# Mutating a minibinder against the ADAM10 disintegrin domain

The target is the disintegrin domain of human disintegrin and metalloproteinase domain-containing protein 10 (ADAM10).

Target sequence: QPICGNGMVEQGEECDCGYSDQCKDECCFDANQPEGRKCKLKPGKQCSPSQGPCCTAQCAFKSKSEKCRDDSDCAREGICNGFTALCPASDPKPN

Starting binder: GAAFERFSAKNRRQIRELARELRQARNEYENAPGSSGGAREFYRQYRDLRRQIRRDLRYLEEHN

Here is the predicted structure of the unmutated complex.
Amino acid sequence: QPICGNGMVEQGEECDCGYSDQCKDECCFDANQPEGRKCKLKPGKQCSPSQGPCCTAQCAFKSKSEKCRDDSDCAREGICNGFTALCPASDPKPN
Amino acid sequence: GAAFERFSAKNRRQIRELARELRQARNEYENAPGSSGGAREFYRQYRDLRRQIRRDLRYLEEHN
Repeated sequence: QPICGNGMVEQGEECDCGYSDQCKDECCFDANQPEGRKCKLKPGKQCSPSQGPCCTAQCAFKSKSEKCRDDSDCAREGICNGFTALCPASDPKPN
Repeated sequence: GAAFERFSAKNRRQIRELARELRQARNEYENAPGSSGGAREFYRQYRDLRRQIRRDLRYLEEHN
């Protein structure tokens, strides 16, 4: 069974900001909350930073121009798509 | 194998970051209502991230 509170969003969870003393986002119910509420997005919030780098601390998706992953030896930088918290896959660099 | 342990710290961090994102993409598509257009979009994100991780690992194994 998924472990709400370990800071990893697992199957069956929407978000995971940890326990109340560790949770810094206002978007996700922390692991101290009751079973039906913990590790779920609070009402009216689009996303939580625990779901990915394309979610602001104000529980909204970043714009589609925002960098969310540095370039690497293998791939170009990742750029938010404006409608998910997830940093999408990057284009490969030429081999 | 042990190839991952030989990657630089920067490259290991990048792969771990991608793996975290892949896990999240899988969770979102598996949790999405099947009748929503979101399920297809989350699957596409999962597939594209999986492709990137495989390609990046292959590159790093060949160059490290």

All structures and binding outcomes here are computed predictions, and none has been measured.

## R44Q

What R44Q produces is essentially unaltered predicted binding. On binder helix 3, neither arginine nor glutamine makes lasting contact with the target, which probably explains why the charge matters little. The starting design remains the running best.

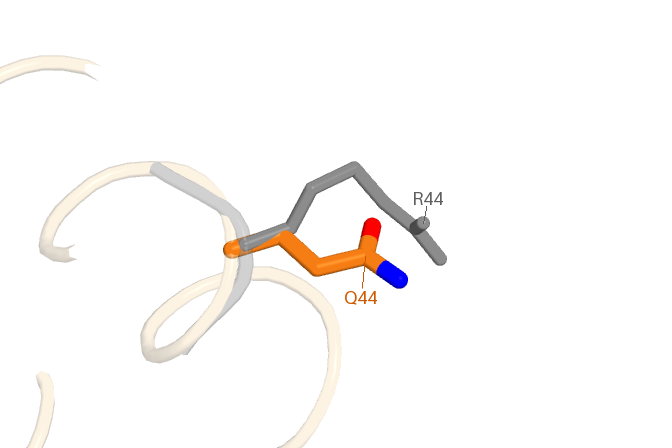
R44Q, with no target residue near enough to draw; close-ups show old side chains gray, new ones orange and target residues blue. The close-ups each come from a single predicted structure, whose polar contacts are dashed; a bond that most other predictions lack is treated as absent in the text.

## E30K

Per the model, E30K probably leaves recognition of the target intact. This helix 2 position only grazes target Q11, whichever charge it carries. The mutation is not kept.

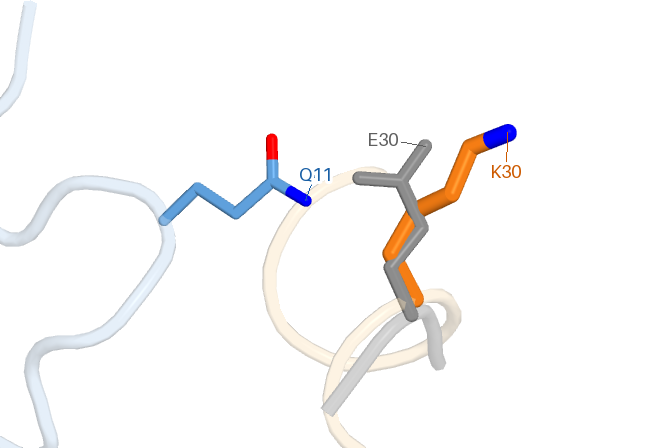
E30K beside target Q11.

## E30T+N31T

With E30T+N31T, predicted binding stays put. On helix 2, position 30 remains marginal, while T31 rests against target Q11, where asparagine only brushed Q11, G12 and E13. The closer fit brings no net benefit, and the variant is set aside.

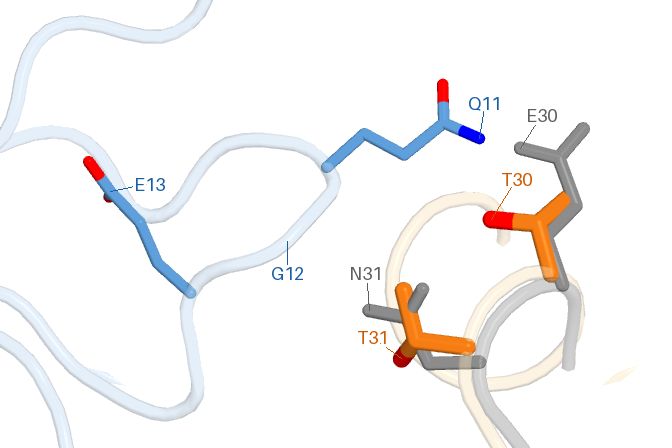
E30T+N31T with target Q11, G12 and E13.

## E17Q

What E17Q produces is tighter predicted binding. The helix 2 glutamate hardly reaches target C68 and R69, whereas glutamine hydrogen-bonds to the C68 backbone and lies against R69. An amide can donate a hydrogen bond, as a carboxylate cannot, which may explain the gain. Binder N11 and Q52 also gain hydrogen bonds to target D73 and S90, respectively. This becomes the running best.

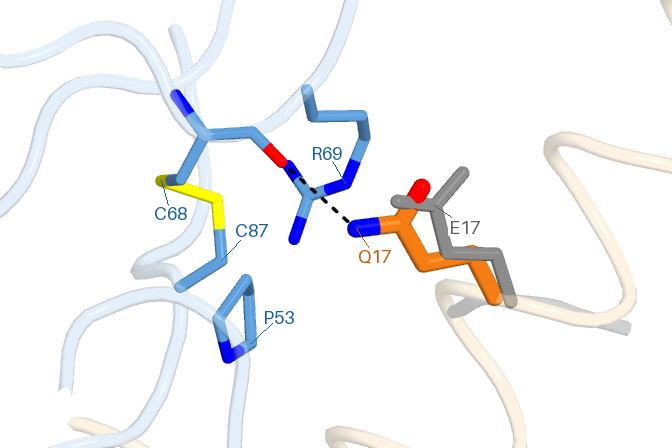
E17Q with target P53, C68, R69 and C87.

## E21L+L49M

Per the model, E21L+L49M probably impairs recognition. On helix 2, leucine keeps glutamate's contact with target C87 and adds P53 and R69. On helix 3, methionine reaches target P88 as well as A89. Removing a negative charge near target R69 may outweigh the extra packing, though neither mutation is tested alone. Both are dropped.

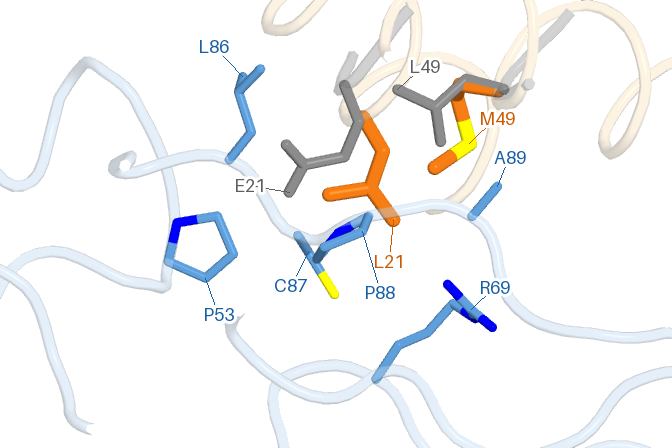
E21L+L49M with target P53, R69, C87, P88 and A89.

## G1S+Q14D

With G1S+Q14D, computed binding holds roughly level. Binder position 1, in a loop, has no persistent contact either way. On helix 2, Q14 hydrogen-bonds to the backbone of target D70 and D71 and leans on S72, while the shorter aspartate merely skims S72. The contacts do not explain why this loss is tolerated. Neither mutation is kept.

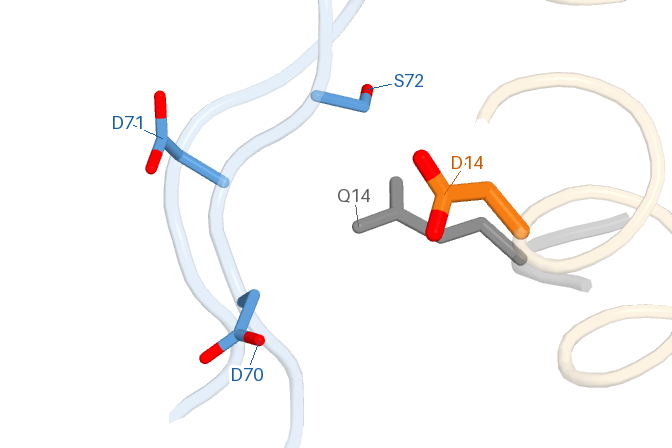
Q14D with target D70, D71 and S72.

## N27I

N27I produces slightly tighter predicted binding. This helix 2 residue trades a hydrogen bond to the backbone of target V9 for packing against E10. Isoleucine may suit the nonpolar stretch of that glutamate's side chain, and it generally favors a helix more than asparagine does. The running best now carries E17Q+N27I.

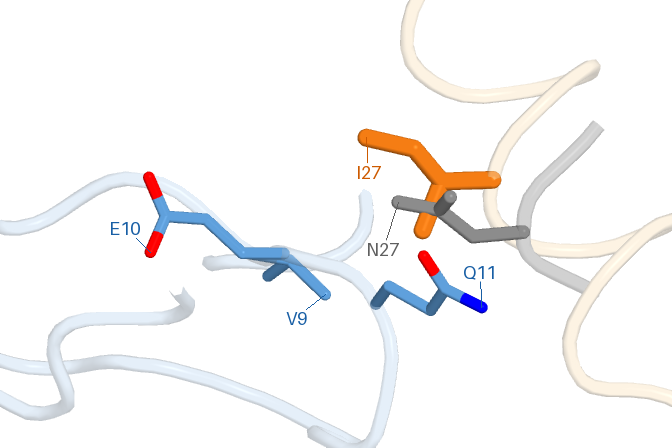
N27I with target V9, E10 and Q11.

## D48M

Per the model, D48M probably leaves recognition intact. Aspartate and methionine alike only graze target A89 from helix 3, so the hydrophobic side chain appears to find little to cover. D48 stays.

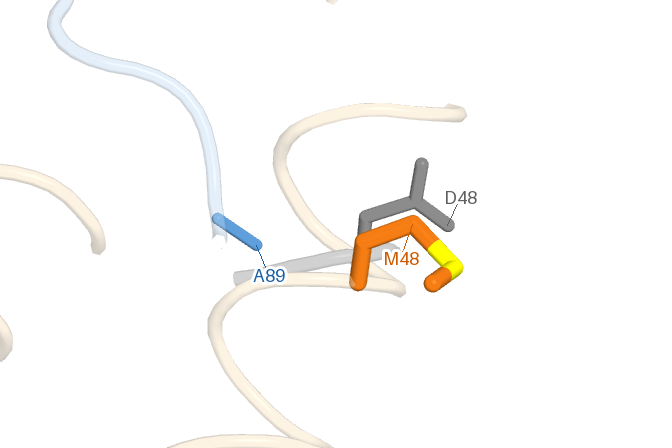
D48M beside target A89.

## I27Y+Q52Y

With I27Y+Q52Y, predicted binding goes down sharply. Beforehand, I27 on helix 2 sits against target E10, while Q52 on helix 3 touches target A89 and hydrogen-bonds to S90. Afterward, the binder cannot be placed reliably. Either bulky ring might disrupt the fit, and both are discarded.

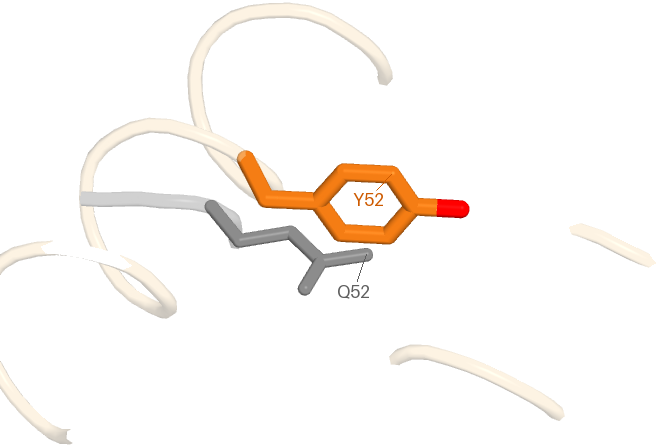
Q52Y, with the old binder overlaid on the new pose and no target residue within drawing range.

## Q24W

What Q24W produces is weaker modelled binding. Glutamine on helix 2 spans target V9 and L86; tryptophan keeps V9 but exchanges L86 for M8. Binder Q17 also loses its hydrogen bond to target C68, suggesting that the large ring shifts the helix. Q24 stays.

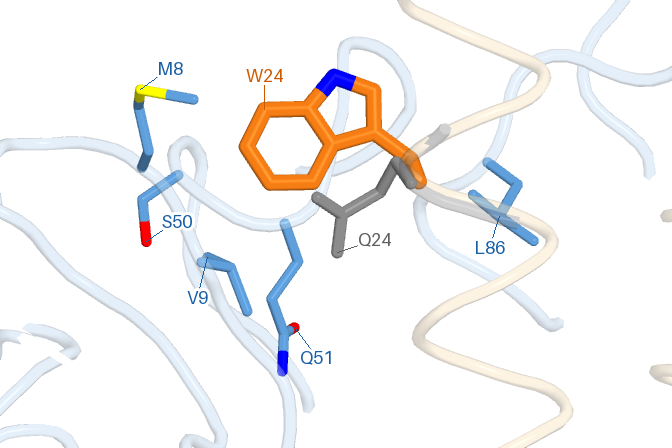
Q24W with target M8, V9, S50, Q51 and L86.

## Q52L

Per the model, Q52L probably impairs recognition severely, leaving no trustworthy binding pose. Leucine's side chain cannot reproduce glutamine's hydrogen bonds to the backbone and side chain of target S90. Together with the tyrosine-containing variant, this suggests that position 52 needs glutamine's particular polar geometry. Q52 stays.

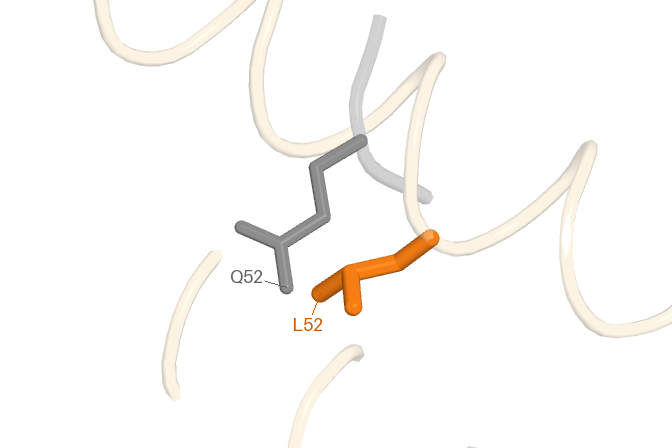
Q52L, with the old binder superimposed on the new pose and no target residue close enough to show.

## Q14D

With Q14D alone, predicted binding goes down. Aspartate keeps glutamine's contact with target S72 but loses D70, and it brings negative charge toward target D70, D71 and D73. Repulsion is plausible, but any penalty seems to depend on context, since the mutation was tolerated alongside G1S before N27I was adopted. Q14 stays.

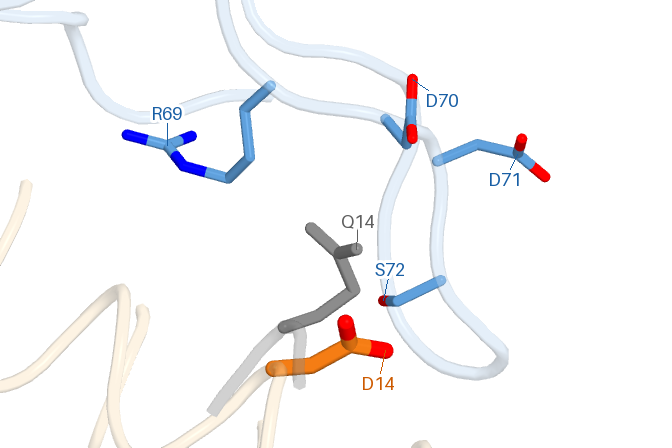
Q14D with target R69, D70, D71 and S72.

## Q17W+E41W

What Q17W+E41W produces is far weaker predicted binding. W17 lies against target R69 and D70 but lacks glutamine's hydrogen bond to C68. On helix 3, W41 extends contact from target F83 to N81, T84 and L86. Meanwhile, binder E21 loses its salt bridge to target R69. The rings may displace useful polar interactions, though their effects cannot be separated. Neither is kept.

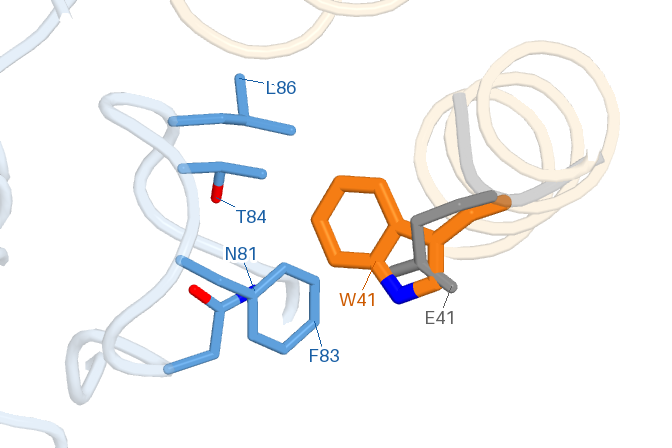
E41W with target N81, F83, T84 and L86.

## E28W+Y59V

Per the model, E28W+Y59V probably impairs recognition. W28 on helix 2 presses against target Q51 and L86, which glutamate scarcely reached. V59 on helix 3 still meets target C74, but offers less surface than tyrosine. Either change in size could be responsible, and binder E21 again loses its salt bridge. The running best is unchanged.

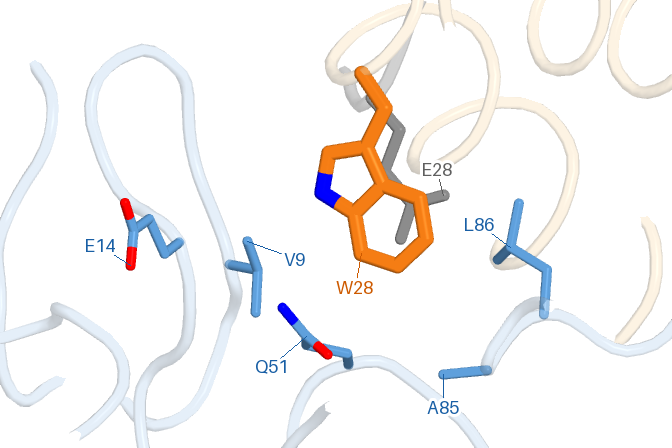
E28W with target V9, E14, Q51, A85 and L86.

## E21F

With E21F, predicted binding falls steeply. Glutamate pairs with target R69 and touches L86; with phenylalanine, no dependable pose emerges. The earlier leucine-containing variant also points toward keeping the acid. However, D48M lost the salt bridge without penalty, so ring bulk may contribute here. E21 stays.

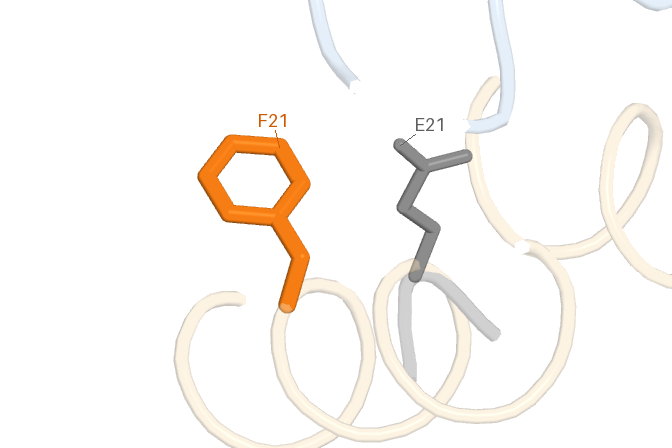
E21F, with the old binder laid over the new pose and no target residue near enough to draw.

## Y59M

Y59M produces weaker computed binding. Both side chains meet target C74, so contact alone does not explain the decline. A broad aromatic face may cover this cysteine better, which also fits the valine-containing variant. Y59 stays.

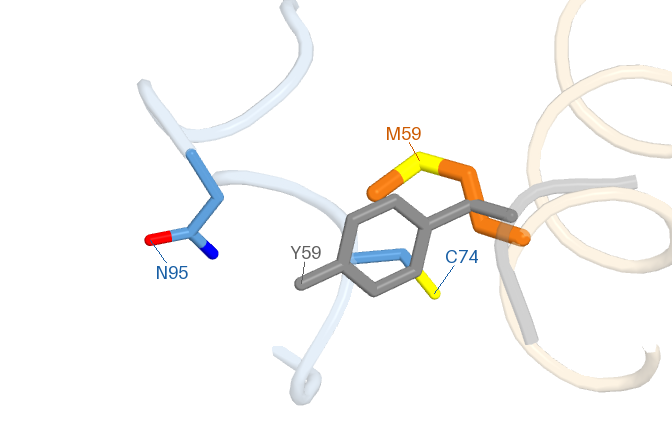
Y59M with target C74 and N95.

## E28L+Q45V

Per the model, E28L+Q45V probably enhances recognition. Polar residues that hardly reached the target give way to compact hydrophobic ones: L28 on helix 2 settles against target Q51 and L86, and V45 on helix 3 against target L86 and P88. Enclosing L86 from both helices may explain the gain, although neither mutation can be credited alone. Binder Q24 and N31 gain hydrogen bonds to the target backbone, while Q17 loses its contacts. Both mutations are kept.

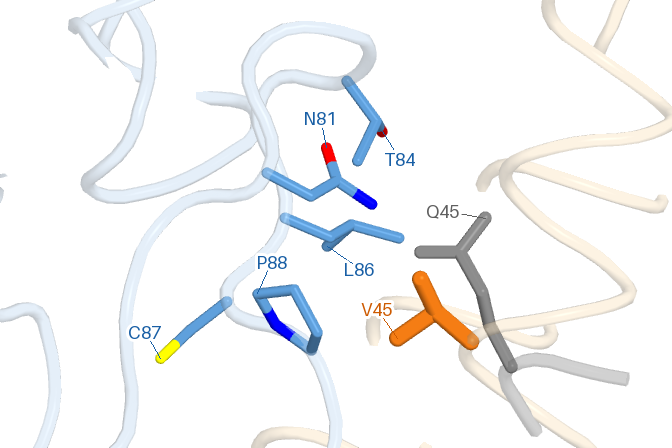
Q45V with target N81, T84, L86, C87 and P88.

## What the target wants from a binder

The overall best design carries E17Q+N27I+E28L+Q45V. It is predicted to bind far better than the start, with a confidently modelled interface.

Final binder: GAAFERFSAKNRRQIRQLARELRQARILYENAPGSSGGAREFYRVYRDLRRQIRRDLRYLEEHN

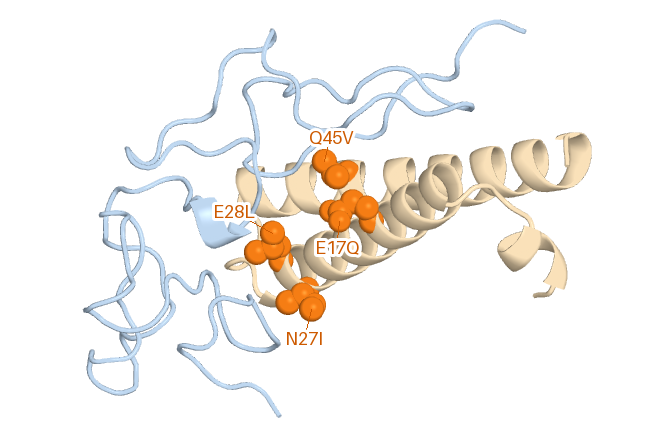
The final complex, with the target pale blue, the binder pale orange and the mutated side chains as orange spheres.

The predictions favor modest hydrophobic side chains on the target's nonpolar surfaces: binder L28 and V45 together around target L86 and, with a smaller benefit, I27 against target V9 and E10. At target C74, they prefer the binder's aromatic Y59 to methionine.

They also favor well-placed polar groups: binder Q52 at target S90, E21 opposite target R69, Q14 beside target D71 and S72, and Q24 along the backbone of target S50 and Q51. Glutamine is favored over glutamate at binder position 17, although its contacts do not persist in the final model.

The predictions argue most clearly against leucine at binder position 52 and phenylalanine at 21, then against tryptophan at 24 and, less consistently, aspartate at 14. Every variant that introduces an aromatic ring is predicted to bind worse, even where the ring touches more of the target.